# Designing a minibinder against a Thiomonas TPR protein

This site on the tetratricopeptide TPR_2 repeat protein from Thiomonas poses a problem of mixed chemistry. Its helices expose aromatic and aliphatic side chains among arginines and lysines, so a binder has to cover greasy surface while leaving nearby charges solvated or paired. All statements about structure and binding here are computed predictions, not measurements.

Target sequence: MTPTPPKTRRQFEADAQKAHFARIRHVSKTCNDDLALRAKLLARCAELYREDLARAEADYRKQQSEAGQR

Starting 86-residue minibinder: MSKKKLAEIAFERFLKLIKKAEIKISEKQFKELRKLYIKALIKDEAKTREKLYDILEEISEENGNKEFTAAPAQKFESSLRKIMSN

Each variant is built on, and compared with, the best design so far, called the template. Mutations are always in the binder.

## Arg49Leu + Glu50Gln + Glu67Phe + Gln74Arg

Arg49Leu + Glu50Gln + Glu67Phe + Gln74Arg is predicted to be strongly deleterious. It removes side chains that hydrogen-bond to target Ser28 (from Arg49) and His20 (from Gln74). No reliable binding mode emerges, so the mutations cannot be judged separately, and the starting design remains the template.

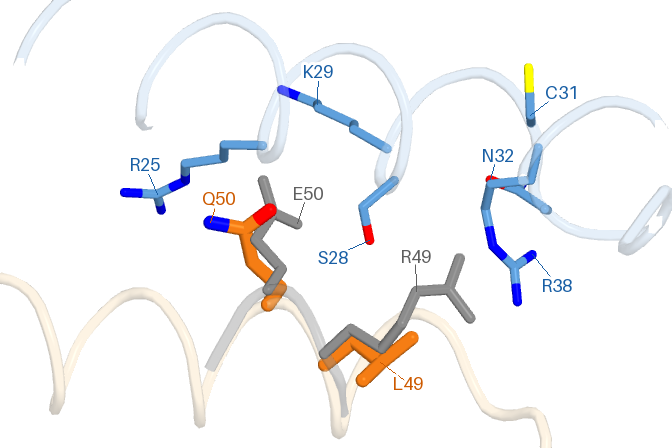
Arg49Leu + Glu50Gln overlaid on the template's pose, with old side chains gray, new ones orange and target residues, including Arg25, Ser28 and Arg38, blue. Here and below, any dashes link polar atoms that lie close in one sampled model; some don't hold up in repeat predictions, and the text doesn't count them.

## Ala46Val + Thr69Ala

Ala46Val + Thr69Ala far outperforms the template in silico and replaces it. The binder shifts, and position 46 moves from target Asn32 to Lys29. Where Thr69 touched target Phe21, Ala69 nestles against target Gln17 and Tyr49, with a backbone hydrogen bond to His20. Binder Leu56 now reaches target Phe21. The smaller alanine may let helix 4 seat better, though neither mutation is tested alone.

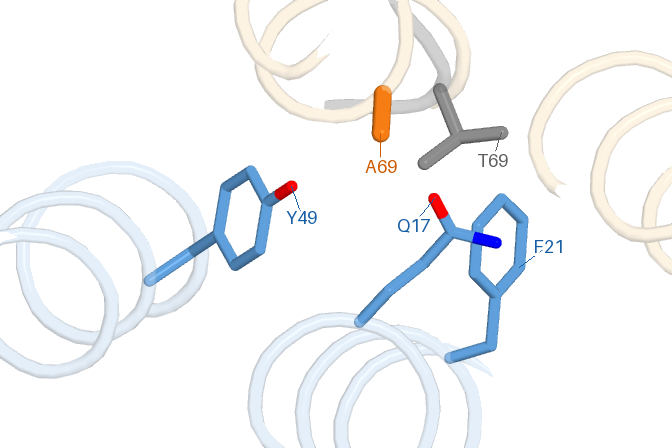
Thr69Ala near target Gln17, Phe21 and Tyr49, with the old binder overlaid on the new pose.

## Glu61Leu

Glu61Leu, in helix 3, is predicted to be beneficial and is carried forward. The backbone hydrogen bond to target Arg10 persists, while leucine adds contacts with target Ala14, Gln17 and Lys18. Even polar residues have hydrocarbon stems, which probably suit leucine better than a carboxylate.

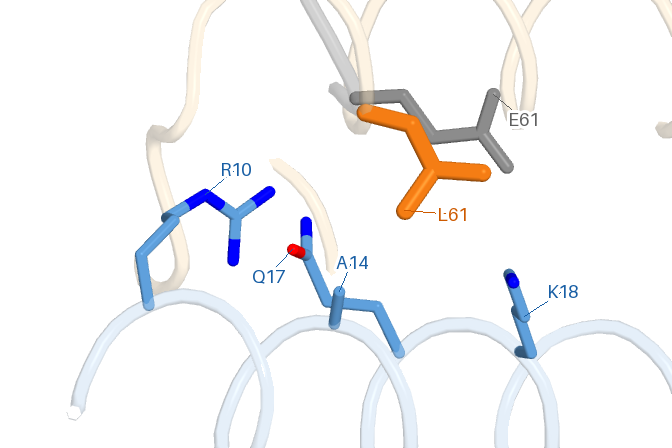
Glu61Leu beside target Arg10, Ala14, Gln17 and Lys18.

## Met84Gln

Met84Gln is predicted to be neutral and is not adopted. Both side chains touch target Leu35 from the end of helix 4, suggesting a tolerant edge position.

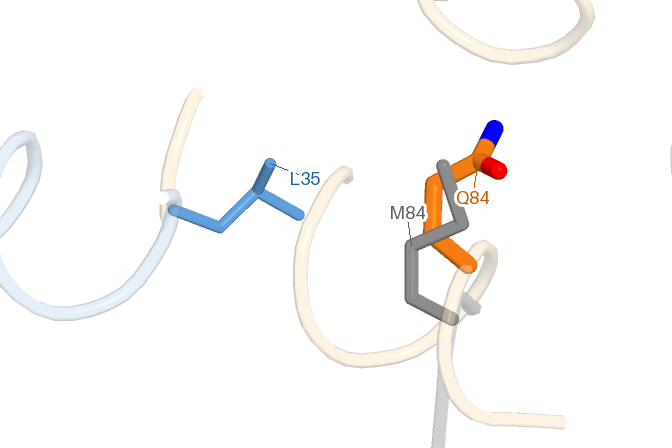
Met84Gln beside target Leu35.

## Glu57Lys

Glu57Lys underperforms badly in silico. In the template, Glu57 on helix 3 lies against target Phe21 and forms a salt bridge with Arg25; the variant cannot be placed with confidence. Reversing the charge plausibly turns attraction into repulsion.

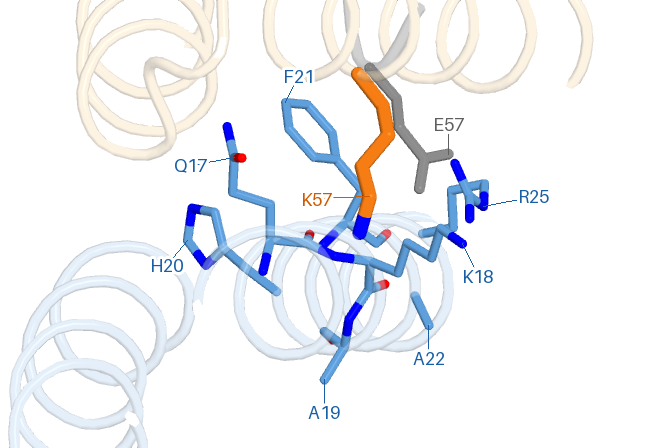
Glu57Lys overlaid on the template's pose near target Lys18, Phe21 and Arg25.

## Arg49Trp + Ala70Val

The prediction for Arg49Trp + Ala70Val is strongly deleterious, with no dependable complex. Binder Arg49 hydrogen-bonds to target Ser28 and Asn32, a network that a rigid indole is unlikely to reproduce. Valine might also crowd target Tyr49, which Ala70 touches.

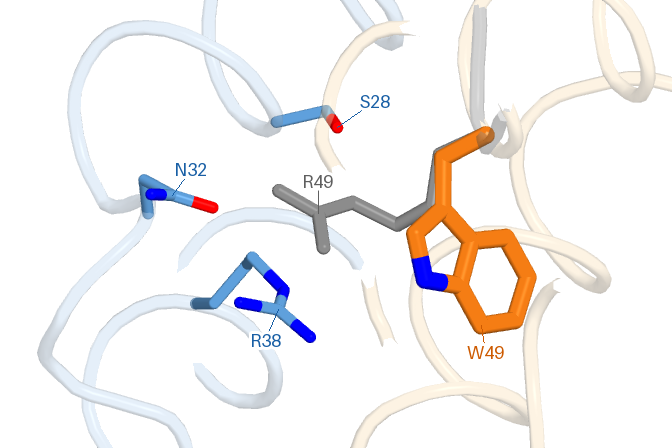
Arg49Trp overlaid on the template's pose near target Ser28, Asn32 and Arg38.

## Arg49His + Leu80Met

Arg49His + Leu80Met underperforms by a wide margin in silico, and its placement is uncertain. Histidine may be too short to make arginine's hydrogen bonds to target Ser28 and Asn32. Replacing Leu80, which rests on target Leu35, could also contribute.

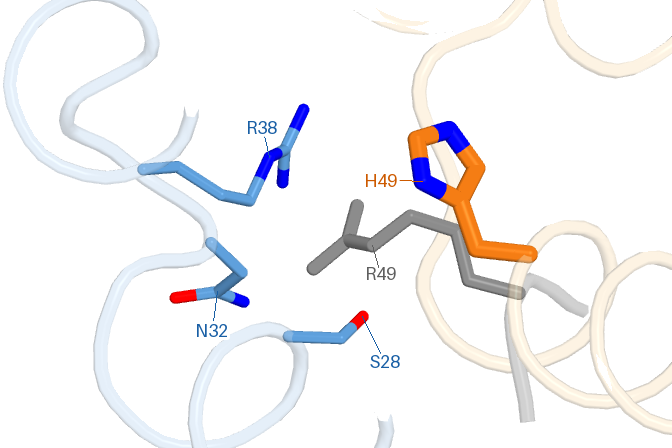
Arg49His beside target Ser28, Asn32 and Arg38.

## Asp44His + Leu56Phe + Glu57Gln + Glu77Leu

Asp44His + Leu56Phe + Glu57Gln + Glu77Leu is predicted to be highly deleterious and yields no trustworthy structure. It strips away acids that pair with target Arg38 (Asp44 in a loop, Glu77 in helix 4) and Arg25 (Glu57). Lost charge pairing is a likely cause, although extra bulk beside target Phe21 may matter too.

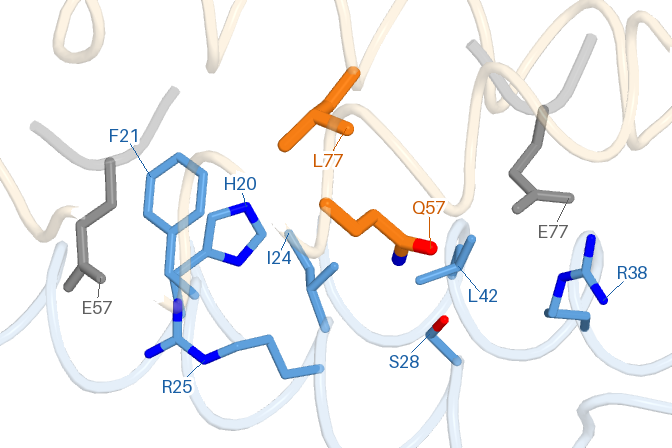
Glu57Gln + Glu77Leu overlaid on the template's pose near target Phe21, Arg25, Arg38 and Leu42.

## Glu50Thr + Lys75Ile + Glu77Gln + Arg81Met

Glu50Thr + Lys75Ile + Glu77Gln + Arg81Met outperforms the template in silico, and all four mutations are kept. Gln77 trades a salt bridge with target Arg38 for hydrogen bonds to that residue and to the backbone of target Leu35. Unlike a carboxylate, an amide can donate as well as accept hydrogen bonds.

Met81 retains contact with target Leu35 and Ala39 and adds Ala36, a nonpolar patch that should suit methionine. Thr50 only grazes the target and Ile75 makes no lasting contact, so positions 77 and 81 are the likelier contributors, though none is isolated.

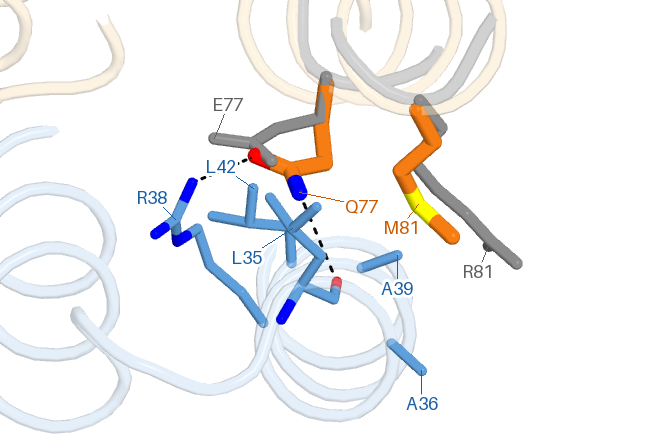
Glu77Gln + Arg81Met beside target Leu35, Ala36, Arg38, Ala39 and Leu42.

## Val46Gly + Glu57Ala + Ser60Asn + Leu61Ala

Together, Val46Gly + Glu57Ala + Ser60Asn + Leu61Ala are predicted to be strongly deleterious. Ala57 still touches target Phe21 but cannot pair with Arg25, and Ala61 loses steady contact altogether. New hydrogen bonds, including Gly46's backbone bond to target Asn32 and Asn60's bond to target Gln17, apparently do not compensate.

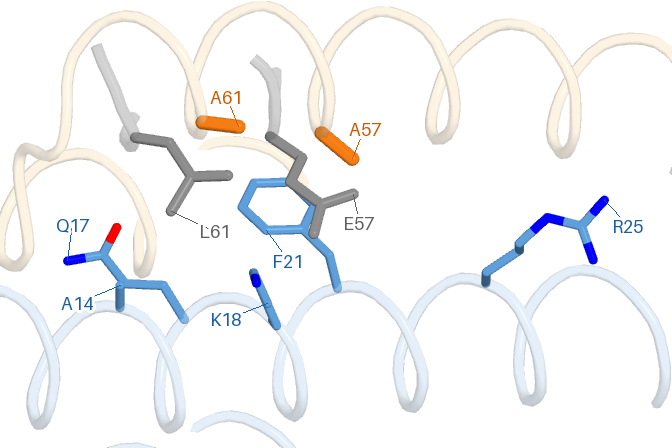
Glu57Ala + Leu61Ala beside target Ala14, Gln17, Lys18, Phe21 and Arg25.

## Glu57Tyr + Ala69Ile

In silico, Glu57Tyr + Ala69Ile greatly underperforms and finds no well-defined position on the target. Tyrosine gives up the charge that pairs with target Arg25, while branched isoleucine may not fit alanine's place by target Gln17 and Tyr49.

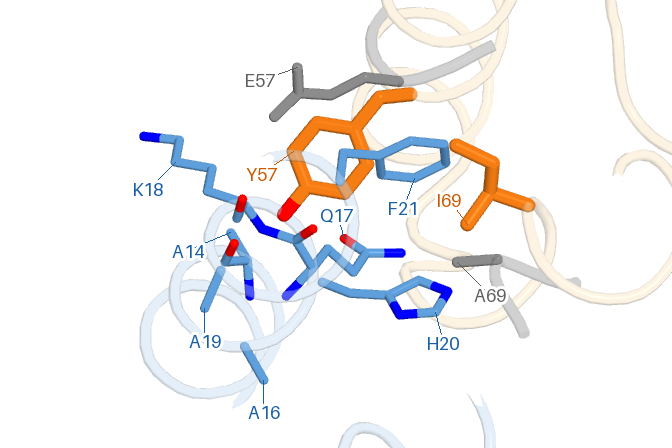
Glu57Tyr + Ala69Ile overlaid on the template's pose near target Gln17, His20 and Phe21.

## Ser60Met

Ser60Met is predicted to be severely deleterious. The small serine on helix 3 sits against target Phe21, so methionine may simply lack room. There is no reliable model of the variant's complex to confirm this.

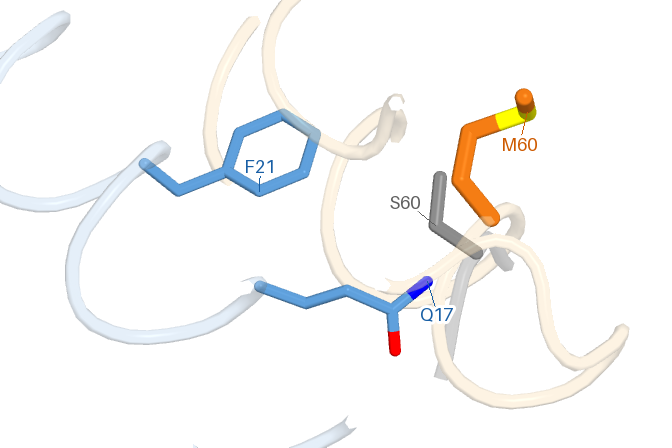
Ser60Met overlaid on the template's pose near target Gln17 and Phe21.

## Gln77Ile

Gln77Ile underperforms heavily in silico, leaving the binding mode unresolved. Isoleucine's side chain cannot make glutamine's hydrogen bonds to target Leu35 and Arg38. Despite nonpolar neighbors in target Ala39 and Leu42, this position seems to need a polar tip.

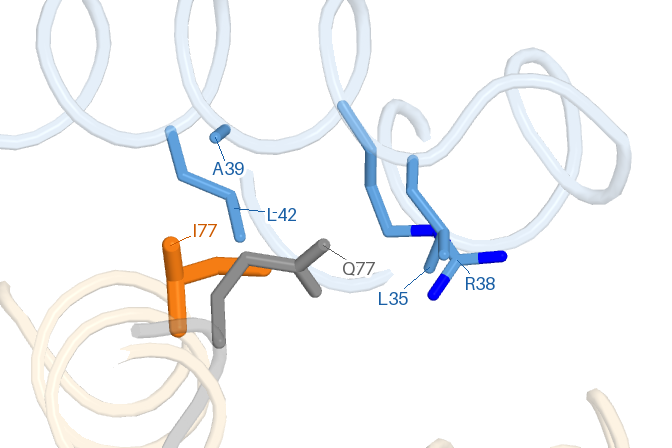
Gln77Ile overlaid on the template's pose near target Leu35, Arg38, Ala39 and Leu42.

## Tyr53Val + Lys66Asn

Tyr53Val + Lys66Asn is predicted to be strongly deleterious. The binder shifts, and neither new residue stays in contact. Tyr53 had spanned target Ile24, Arg25 and Ser28, probably too broad a surface for valine. Lys66 had paired with target Glu13 and touched Leu53, so this variant alone cannot separate the two losses.

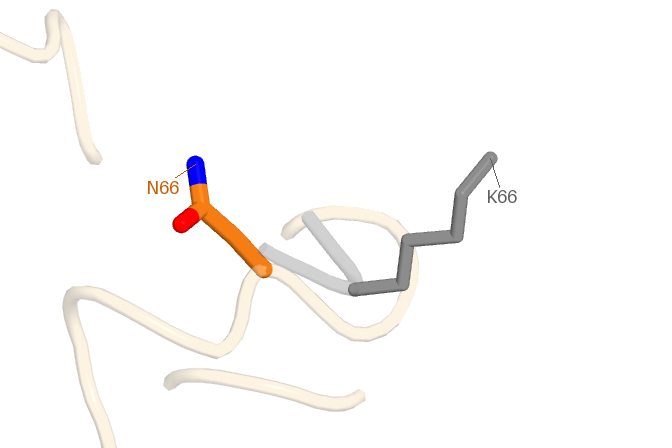
Lys66Asn, with the old binder overlaid on the new pose and no target residues drawn.

## Asp54Trp + Leu61Met + Glu62Gln + Met81Phe

Asp54Trp + Leu61Met + Glu62Gln + Met81Phe underperforms sharply in silico. Tryptophan removes Asp54's salt bridge with target Arg25, and phenylalanine may fit poorly against target Leu35, Ala36 and Ala39. Without a credible complex, the cause stays open.

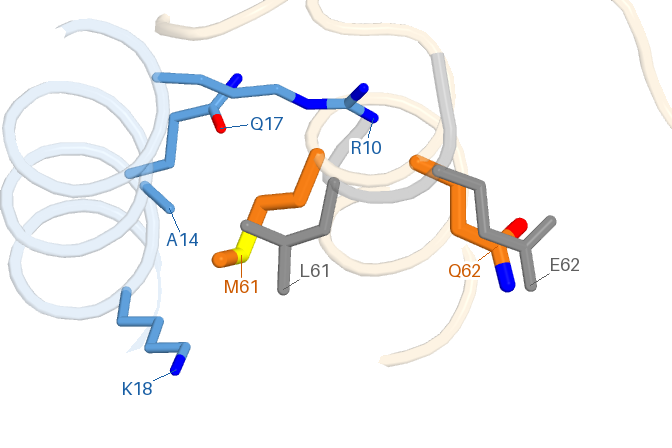
Leu61Met + Glu62Gln overlaid on the template's pose near target Arg10, Ala14, Gln17 and Lys18.

## Lys66Val

The predicted effect of Lys66Val is neutral, so the template keeps lysine. Valine preserves the contacts with target Glu13 and Leu53 and the backbone hydrogen bond to target Tyr49. The lost salt bridge to Glu13 therefore appears dispensable.

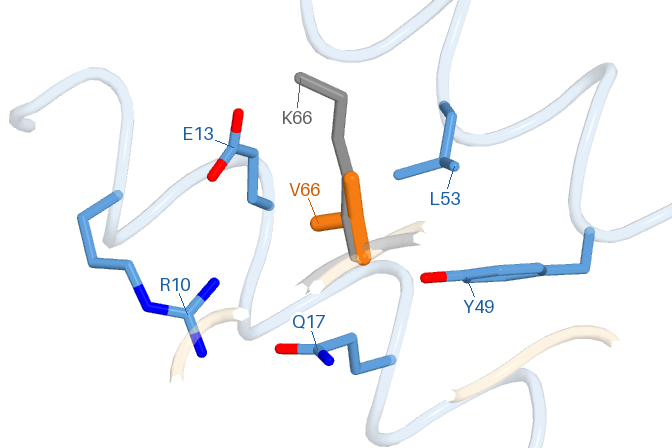
Lys66Val beside target Glu13, Tyr49 and Leu53.

## Asp44Met + Arg49Gly + Glu57Gln + Met81Phe

Asp44Met + Arg49Gly + Glu57Gln + Met81Phe is predicted to be highly deleterious, with no convincing bound arrangement. It removes salt-bridge partners of target Arg38 and Arg25 along with the side chain that bonds to target Ser28 and Asn32. Glycine may also destabilize helix 3.

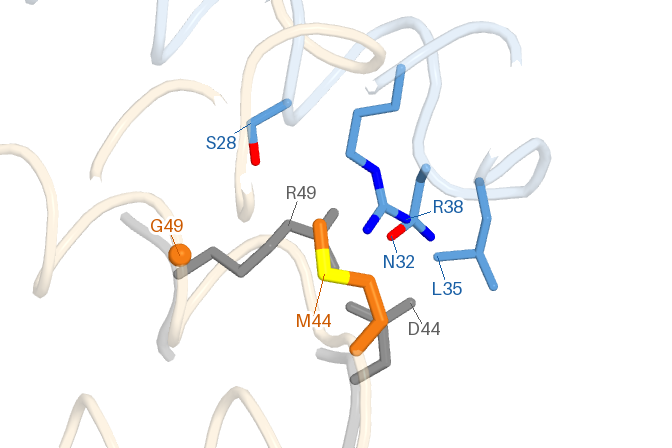
Asp44Met + Arg49Gly overlaid on the template's pose near target Ser28, Asn32, Leu35 and Arg38.

## Val46Lys + Lys66Asn

Val46Lys + Lys66Asn roughly matches the template in silico and is not kept. Lys46 touches target Lys29 as valine does. Asn66 hydrogen-bonds to target Glu13, Gln17 and Tyr49 in place of the salt bridge. Tolerance of asparagine here points to Tyr53Val as the main liability in Tyr53Val + Lys66Asn.

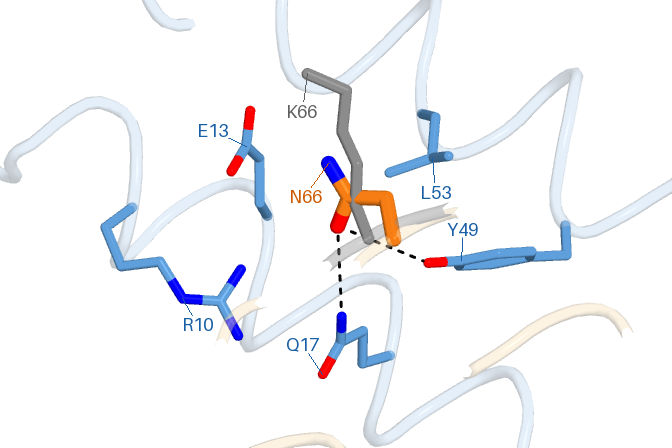
Lys66Asn beside target Glu13, Gln17, Tyr49 and Leu53.

## The resulting design

The best design carries Ala46Val + Glu50Thr + Glu61Leu + Thr69Ala + Lys75Ile + Glu77Gln + Arg81Met. It far outperforms the starting design in silico, and its interface is predicted with confidence.

Final sequence: MSKKKLAEIAFERFLKLIKKAEIKISEKQFKELRKLYIKALIKDEVKTRTKLYDILEEISLENGNKEFAAAPAQIFQSSLMKIMSN

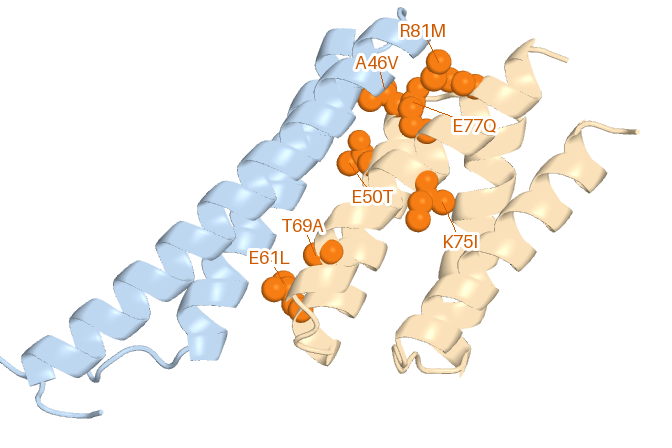
The final complex, with the target pale blue, the binder pale orange and side chains that differ from the start as orange spheres.

## What this target wants

Binder helices 3 and 4 carry most of the interface. On helix 3, the predictions favor acids facing target Arg25, most clearly Glu57, with Asp54 alongside. They also favor a broad aromatic at 53, a small residue at 60 beside target Phe21, and leucine at 61. Arg49 appears worth keeping for its hydrogen bonds despite the nearby positive charge of target Arg38. However, it is only ever replaced in combinations, as is the loop residue Asp44, which pairs with that target arginine.

On helix 4, the favored design has alanine at 69, a hydrogen-bonding glutamine at 77, and a flexible nonpolar side chain at 81 over target Leu35, Ala36 and Ala39. Binder positions 46, 66 and 84 tolerate some change.

The predictions argue against a positive charge at 57, bulk at 60 and a purely hydrophobic residue at 77. With less certainty, they also discourage shrinking 53 or 61 and enlarging 69.